Interviewer: A proline on a loop of the target lies beside a patch of leucine and isoleucine side chains. What protein is this, and what faces it?

Designer: It is an SHSP domain-containing protein from the TACK group of archaea, and the binder is a nanobody. All structures and binding effects here come from computation, and none is measured in a laboratory.

Interviewer: The target sequence is: MVDQIKLSMDIPGVEKKNLELKVSEKTVIVRASAVIGKRNVHYYRRIDLPVEIDPDSVKARLTAGVLEITARIKPRGFREVTVE

The starting nanobody, numbered sequentially along its chain, is: QVQLVESGGGLVQAGGSLRLSCAASGSIFSESDMGWYRQAPGKQRELVAVIDSGGSTTYADSVEGRSTISSDNAKNTVYLQLSSLKPEDTAVYYCNANFILRGPFYFEINYWGQGTQVTVSS

How do they meet?

Designer: Mainly through the nanobody's CDR3 loop. Its Tyr106, Glu108 and Asn110 pair backbone to backbone with the target's Ser8, Lys6 and Gln4, like an added beta strand. The alternating residues, Phe105, Phe107 and Ile109, cover that greasy patch, where the proline is Pro50. The framework meets the start of the target chain.

Interviewer: The first step is Leu101Lys with Phe105Pro, both in CDR3. What do the old residues touch?

Designer: Leu101 rests on the target's Pro50, and Phe105 on its Leu7, Arg45 and Ile47. Predicted binding is stronger with the swaps, so this becomes the running best. Lys101 has no steady contact, Pro105 keeps only Leu7 and Ile47, and the binder's Glu108 loses a salt bridge to the target's Lys6. Lost contacts hardly explain a gain, though proline may stiffen the loop in a useful shape.

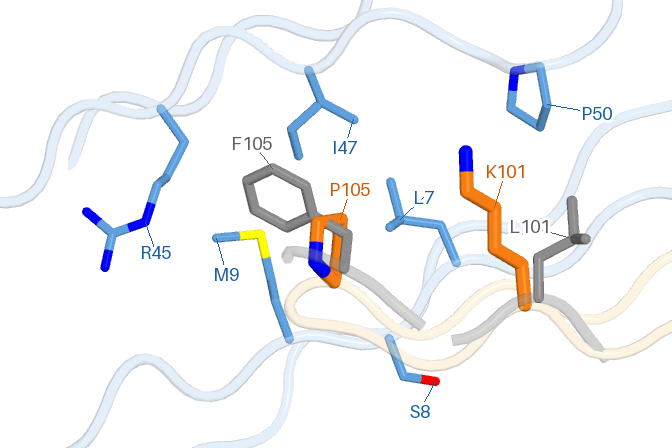
Phe105Pro and Leu101Lys near the target's Leu7, Arg45, Ile47 and Pro50, with old side chains gray, new ones orange and target residues blue. Dashes in these pictures mark polar contacts in a single prediction; the description keeps to bonds found in a majority of the models.

Interviewer: What about Tyr106Phe with Tyr111Ile?

Designer: Tyr106 lies against the target's Ser8 as well as pairing with its backbone, and Tyr111 touches the target's Asp3 and Ile73. The modelled interface deteriorates, so neither swap stays. Phe106 keeps the backbone bond without the packing, while Ile111 retains both neighbors. Small contacts even appear elsewhere, leaving the cause unclear.

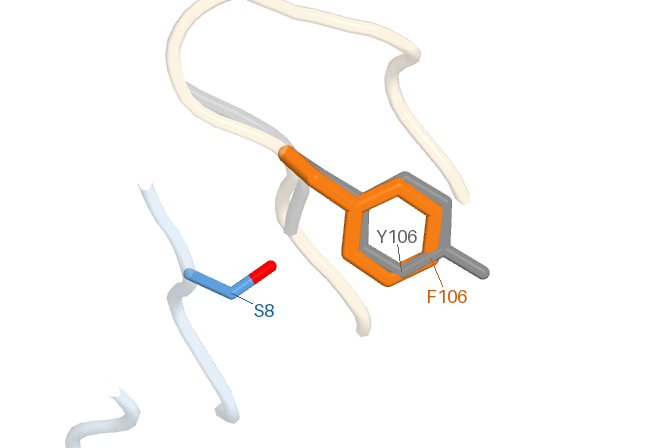
Tyr106Phe beside the target's Ser8.

Interviewer: Next comes Phe29Val with Tyr106Ile.

Designer: Phe29, in CDR1, has no steady target contact, and Tyr106 still sits on the target's Ser8. The predicted effect is positive, and both swaps join the running best. Val29 makes no steady contact either, Ile106 keeps just the backbone bond, and Tyr111 slips off the target's Ile73. Beta-branched isoleucine favors a strand shape, which might help, but its share cannot be separated from the valine's.

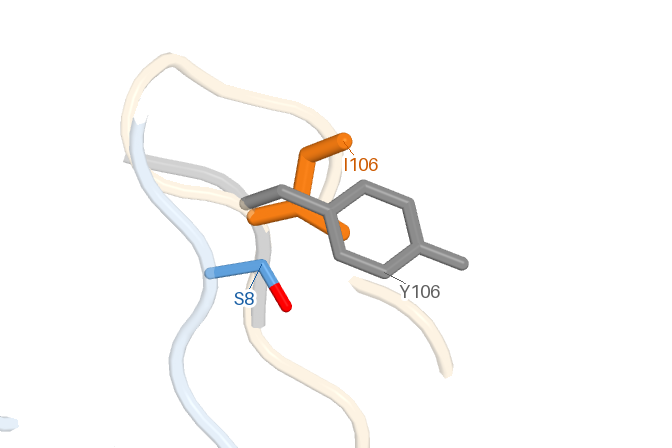
Tyr106Ile next to the target's Ser8.

Interviewer: How does Pro105Gln with Phe107Trp fare?

Designer: Pro105 covers the target's Leu7 and Ile47, and Phe107 sits amid its Ile5, Leu7, Ile47 and Pro50. Predicted binding is weaker, and the pair is dropped. Gln105 keeps the same neighbors, and Trp107 additionally reaches Leu49. The larger ring may fit awkwardly, or the loop may miss proline's rigidity.

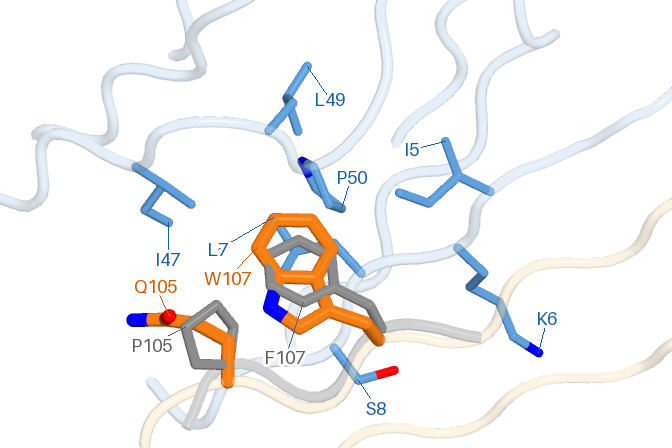
Phe107Trp and Pro105Gln with the target's Ile5, Leu7, Ile47, Leu49 and Pro50.

Interviewer: And farther along the strand, Asn110Thr with Tyr111Gln?

Designer: Asn110 pairs with the backbone of the target's Gln4, and Tyr111 leans on its Asp3. This step is predicted to be harmful and is set aside. Both contacts survive, so they offer no explanation. Perhaps glutamine covers the surface less well than a flat ring.

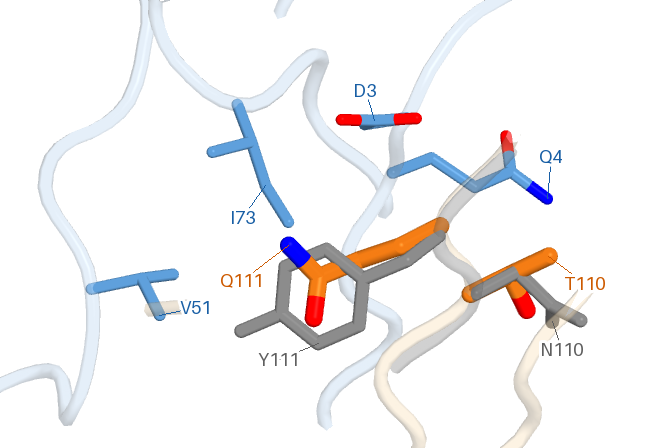
Asn110Thr and Tyr111Gln near the target's Asp3, Gln4, Val51 and Ile73.

Interviewer: What happens with Phe107Tyr and Ile109Ala?

Designer: Phe107 occupies the middle of the greasy patch, and Ile109 lies on the target's Ile5. The modelled interface deteriorates sharply, so the running best stands. Tyr107 loses the target's Ile47, and Ala109 only grazes Gln4, Ile5 and Ile73. Adding a hydroxyl to a nonpolar site while shrinking the neighboring side chain probably spoils the fit, despite new contacts at the margins.

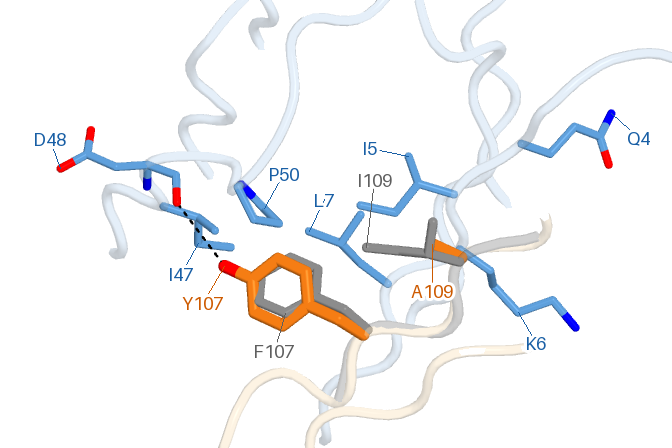
Phe107Tyr and Ile109Ala with the target's Gln4, Ile5, Leu7, Ile47 and Pro50.

Interviewer: Take Phe107Ser with Tyr111Leu.

Designer: The phenylalanine spans the target's Ile5, Leu7, Ile47 and Pro50, while the tyrosine meets its Asp3. Predicted binding is far weaker, and both are restored. Leu111 still touches Asp3, but Ser107 merely brushes Ile5, Lys6 and Leu7. A small polar side chain likely leaves the hydrophobic center uncovered, and contacts gained elsewhere do not compensate.

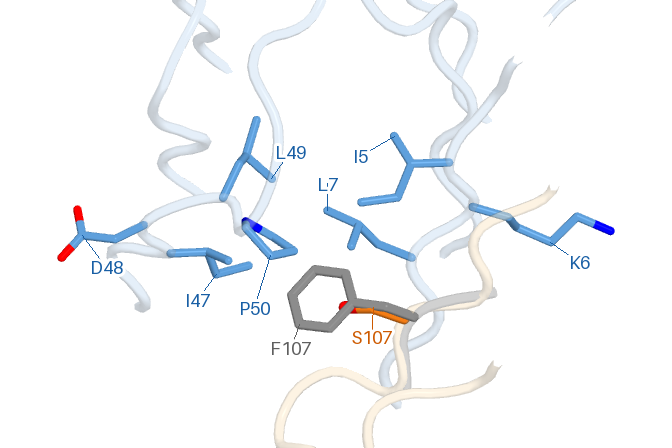
Phe107Ser facing the target's Ile5, Lys6, Leu7, Ile47 and Pro50.

Interviewer: What of Phe99Leu with Pro104Arg, both in CDR3?

Designer: Phe99 has no stable contact, and Pro104 only skims the target's Arg45. The modelled interface improves, making this the running best. Leu99 also lacks a steady contact, but the backbone of Arg104 hydrogen-bonds to that Arg45. The binder's Gln3 now meets the target's Arg76, and Lys101 settles on Pro50. Replacing proline frees a backbone NH and lets the loop adjust, which may matter more than the new charge, though Leu99 could contribute too.

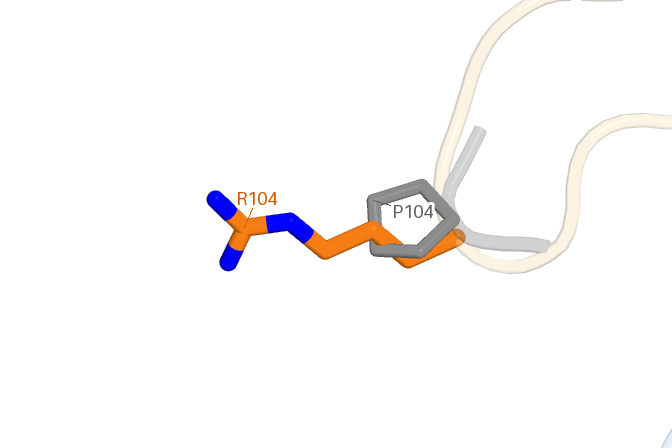
Pro104Arg, with no target residue near enough to be drawn.

Interviewer: From there, what do Arg104Gln and Glu108Met do?

Designer: Arg104 has that backbone bond. Glu108 pairs with the backbone of the target's Lys6, and in this design again forms a salt bridge with it. The predicted effect is negative, so neither is kept. Gln104 retains its bond and adds hydrogen bonds to the target's Asp10. Met108 keeps the backbone pairing but trades the salt bridge for packing. A greasy side chain may be a poor partner for lysine.

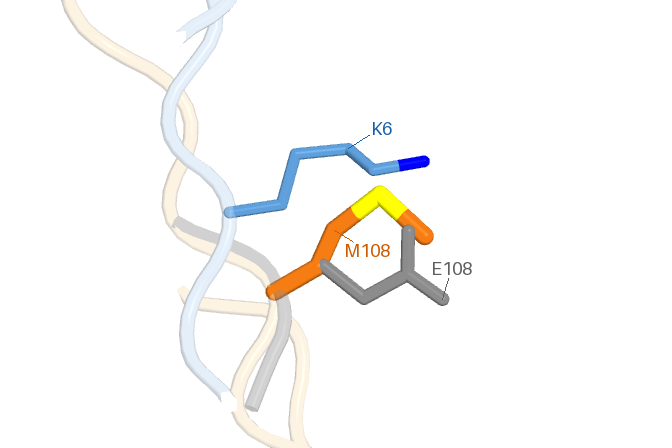
Glu108Met beside the target's Lys6.

Interviewer: Consider Ile106Pro with Phe107Glu.

Designer: Ile106 pairs with the target's Ser8, and Phe107 covers the hydrophobic center. The pair is predicted to be very harmful and is discarded. No reliable bound arrangement emerges, so new contacts cannot be described. Proline lacks the NH used in strand pairing, and glutamate would put a charge among nonpolar residues. Either could be enough.

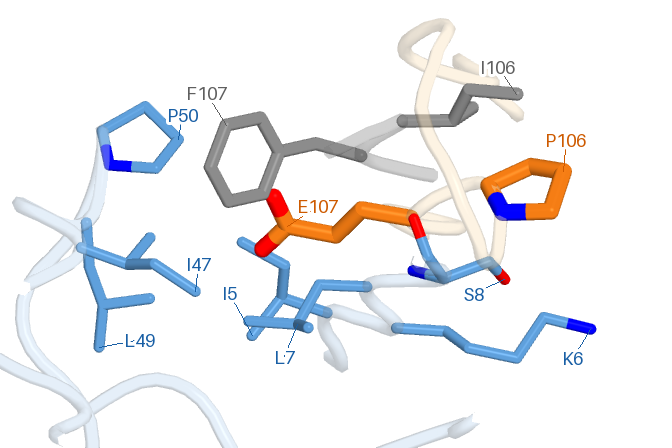
Phe107Glu and Ile106Pro laid onto the earlier design's pose, with the target's Ile5, Leu7, Ser8, Ile47 and Pro50.

Interviewer: How about Phe107Tyr with Ile109Thr?

Designer: Both old residues touch the target's Ile5, with Phe107 also reaching Leu7, Ile47 and Pro50. Predicted binding is much weaker, leaving the running best in place. Tyr107 loses Ile5 and Thr109 scarcely reaches it, while the binder's Gln3 and Lys101 lose their contacts. Threonine keeps isoleucine's branching but is smaller and polar, which suggests that nonpolar bulk matters here.

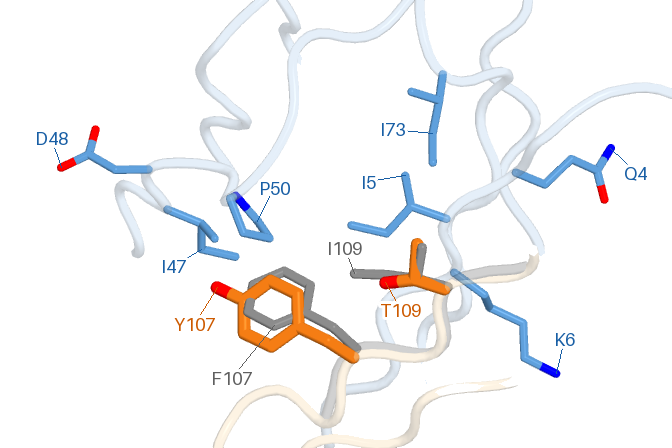
Phe107Tyr and Ile109Thr near the target's Gln4, Ile5, Ile47, Pro50 and Ile73.

Interviewer: And Pro105Leu with Glu108Leu?

Designer: Pro105 rests on the target's Leu7 and Ile47, and Glu108 holds its Lys6 through backbone and charge. The predicted effect is strongly negative, and the swaps are dropped. Leu105 touches only Ile47, and Leu108 stays paired with Lys6 but packs against it without a salt bridge. The backbone bonds from the binder's Arg104 and Ile106 vanish, consistent with proline having held that stretch in position.

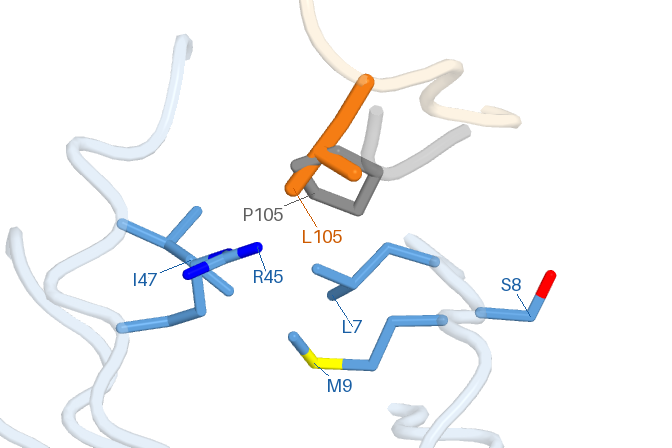
Pro105Leu with the target's Leu7, Ser8, Met9, Arg45 and Ile47.

Interviewer: What follows from Phe107Gly with Asn110Ser?

Designer: Phe107 fills the greasy patch, and Asn110 pairs with the target's Gln4. The modelled interface deteriorates severely, so nothing carries forward. The binder has no dependable placement on the target. Glycine removes the ring and loosens the strand, making it the likelier cause, though it is not tested alone.

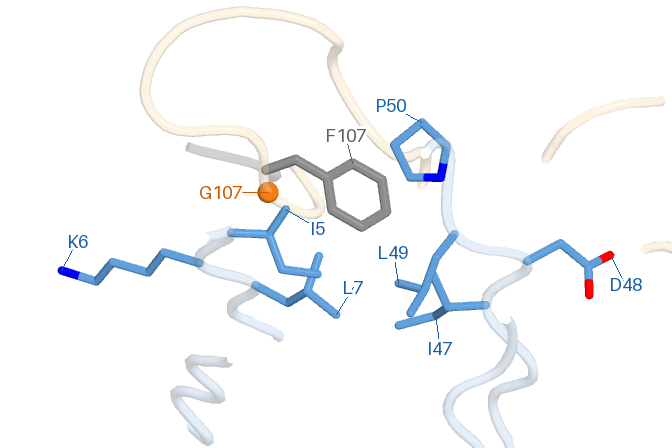
Phe107Gly opposite the target's Ile5, Leu7, Ile47, Leu49 and Pro50.

Interviewer: Now Pro105Ser with Ile106Thr.

Designer: The proline contacts the target's Leu7 and Ile47, and the isoleucine bonds to the backbone of its Ser8. Predicted binding is weaker, and the old residues stay. Thr106 keeps that bond, but Ser105 makes only glancing contact. The binder's Gln3, Lys101 and Arg104 lose their partners. Serine probably supplies neither proline's nonpolar surface nor its stiffness.

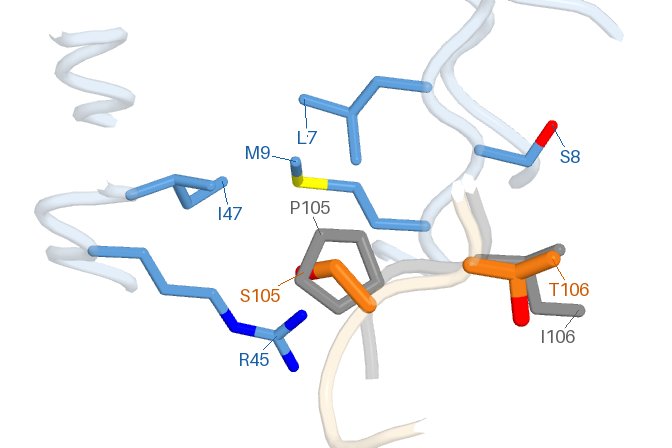
Pro105Ser and Ile106Thr near the target's Leu7, Ser8, Arg45 and Ile47.

Interviewer: What about Pro105Met with Tyr111Glu?

Designer: Pro105 sits on the target's Leu7 and Ile47, and Tyr111 on its Asp3. A large negative effect is predicted, so the running best holds. Met105 keeps both neighbors and adds the target's Met9, but the binder's Lys101 and Arg104 lose their contacts. Glu111 places a negative charge close to Asp3, so repulsion plausibly adds to any cost of removing proline.

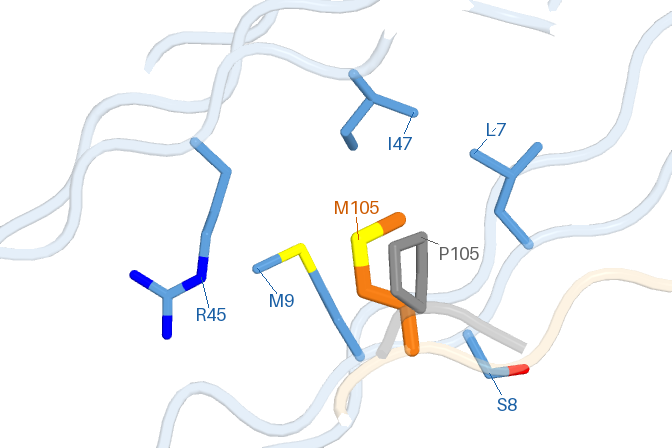
Pro105Met among the target's Leu7, Met9, Arg45 and Ile47.

Interviewer: How do Glu108Asp and Tyr111Phe compare?

Designer: Glu108 pairs and forms a salt bridge with the target's Lys6, and Tyr111 touches its Asp3. Together the swaps are predicted to be harmless, but with no gain they are not adopted. Asp108 keeps only the backbone bond, Phe111 touches Asp3 and Ile73, and the binder's Gln3 leaves Arg76. Both the salt bridge and the tyrosine hydroxyl seem dispensable, unless the extra packing offsets a loss.

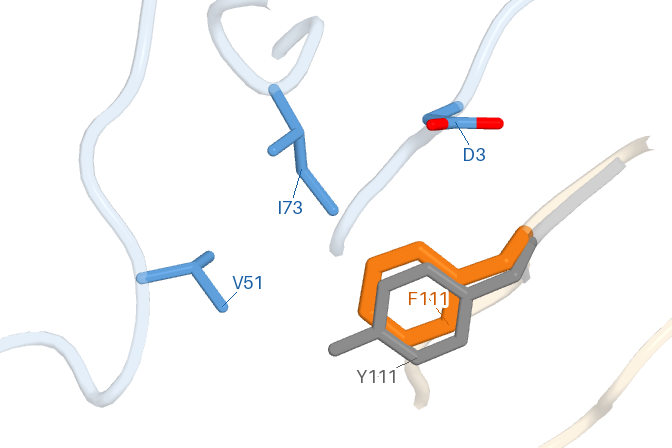
Tyr111Phe with the target's Asp3, Val51 and Ile73.

Interviewer: And Ile106Leu with Glu108Asn?

Designer: The old residues pair with the target's Ser8 and Lys6, the glutamate adding its salt bridge. Predicted binding is about the same, and the running best is unchanged. Both backbone bonds persist without the salt bridge. Neither branching at 106 nor charge at 108 appears essential, so the earlier methionine and leucine at 108 may have suffered from being nonpolar, or from their partner swaps.

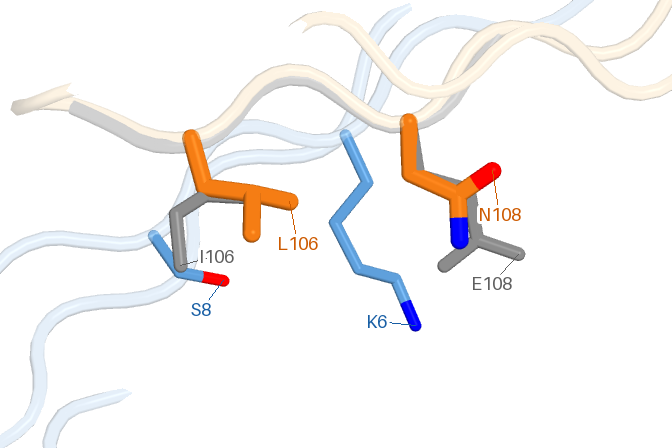
Glu108Asn and Ile106Leu beside the target's Lys6 and Ser8.

Interviewer: What does Phe107Tyr do alongside Asn110Ser?

Designer: Phe107 contacts the target's Ile5, Leu7, Ile47 and Pro50, and Asn110 pairs with its Gln4. The modelled interface deteriorates, and the pair is left out. All those contacts remain, although the binder's Lys101 leaves Pro50. The hydroxyl may be unwelcome in the patch. The drop is smaller than when Tyr107 comes with alanine or threonine at 109, which points to the value of Ile109.

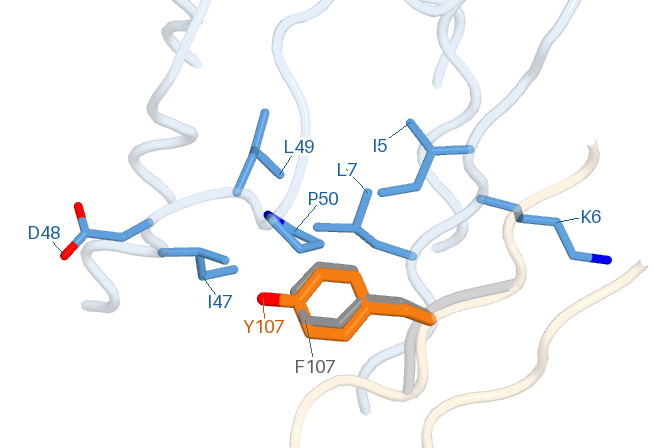
Phe107Tyr with the target's Ile5, Leu7, Ile47, Asp48 and Pro50.

Interviewer: Which design is best overall?

Designer: The one carrying Phe29Val, Phe99Leu, Leu101Lys, Pro104Arg, Phe105Pro and Tyr106Ile. Its predicted binding is far stronger than the starting nanobody's, and its interface is modelled with confidence.

Its sequence is: QVQLVESGGGLVQAGGSLRLSCAASGSIVSESDMGWYRQAPGKQRELVAVIDSGGSTTYADSVEGRSTISSDNAKNTVYLQLSSLKPEDTAVYYCNANLIKRGRPIFEINYWGQGTQVTVSS

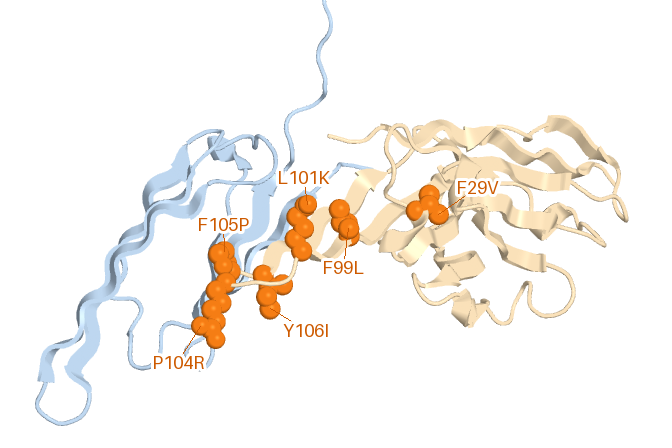
The whole final complex, with the target pale blue, the binder pale orange and side chains that differ from the start as orange spheres.

Interviewer: So what does this target want from a binder?

Designer: The predictions favor a CDR3 strand whose positions 106, 108 and 110 pair with the target's Ser8, Lys6 and Gln4. Isoleucine or leucine suits 106, an acidic or amide side chain suits 108, and nothing tried beats asparagine at 110. Over the target's Ile5, Leu7, Ile47 and Pro50, they favor proline at 105, phenylalanine at 107 and isoleucine at 109. At the edges, they favor an aromatic ring at 111 and a backbone at 104 that can bond to the target's Arg45, with the framework's Trp112 resting by Met1 and Asp3.

Because every swap comes paired, these preferences are inferences. The predictions argue against small, polar, charged or oversized residues at 107, a smaller side chain at 109, proline at 106, greasy residues at 108 and a negative charge beside the target's Asp3.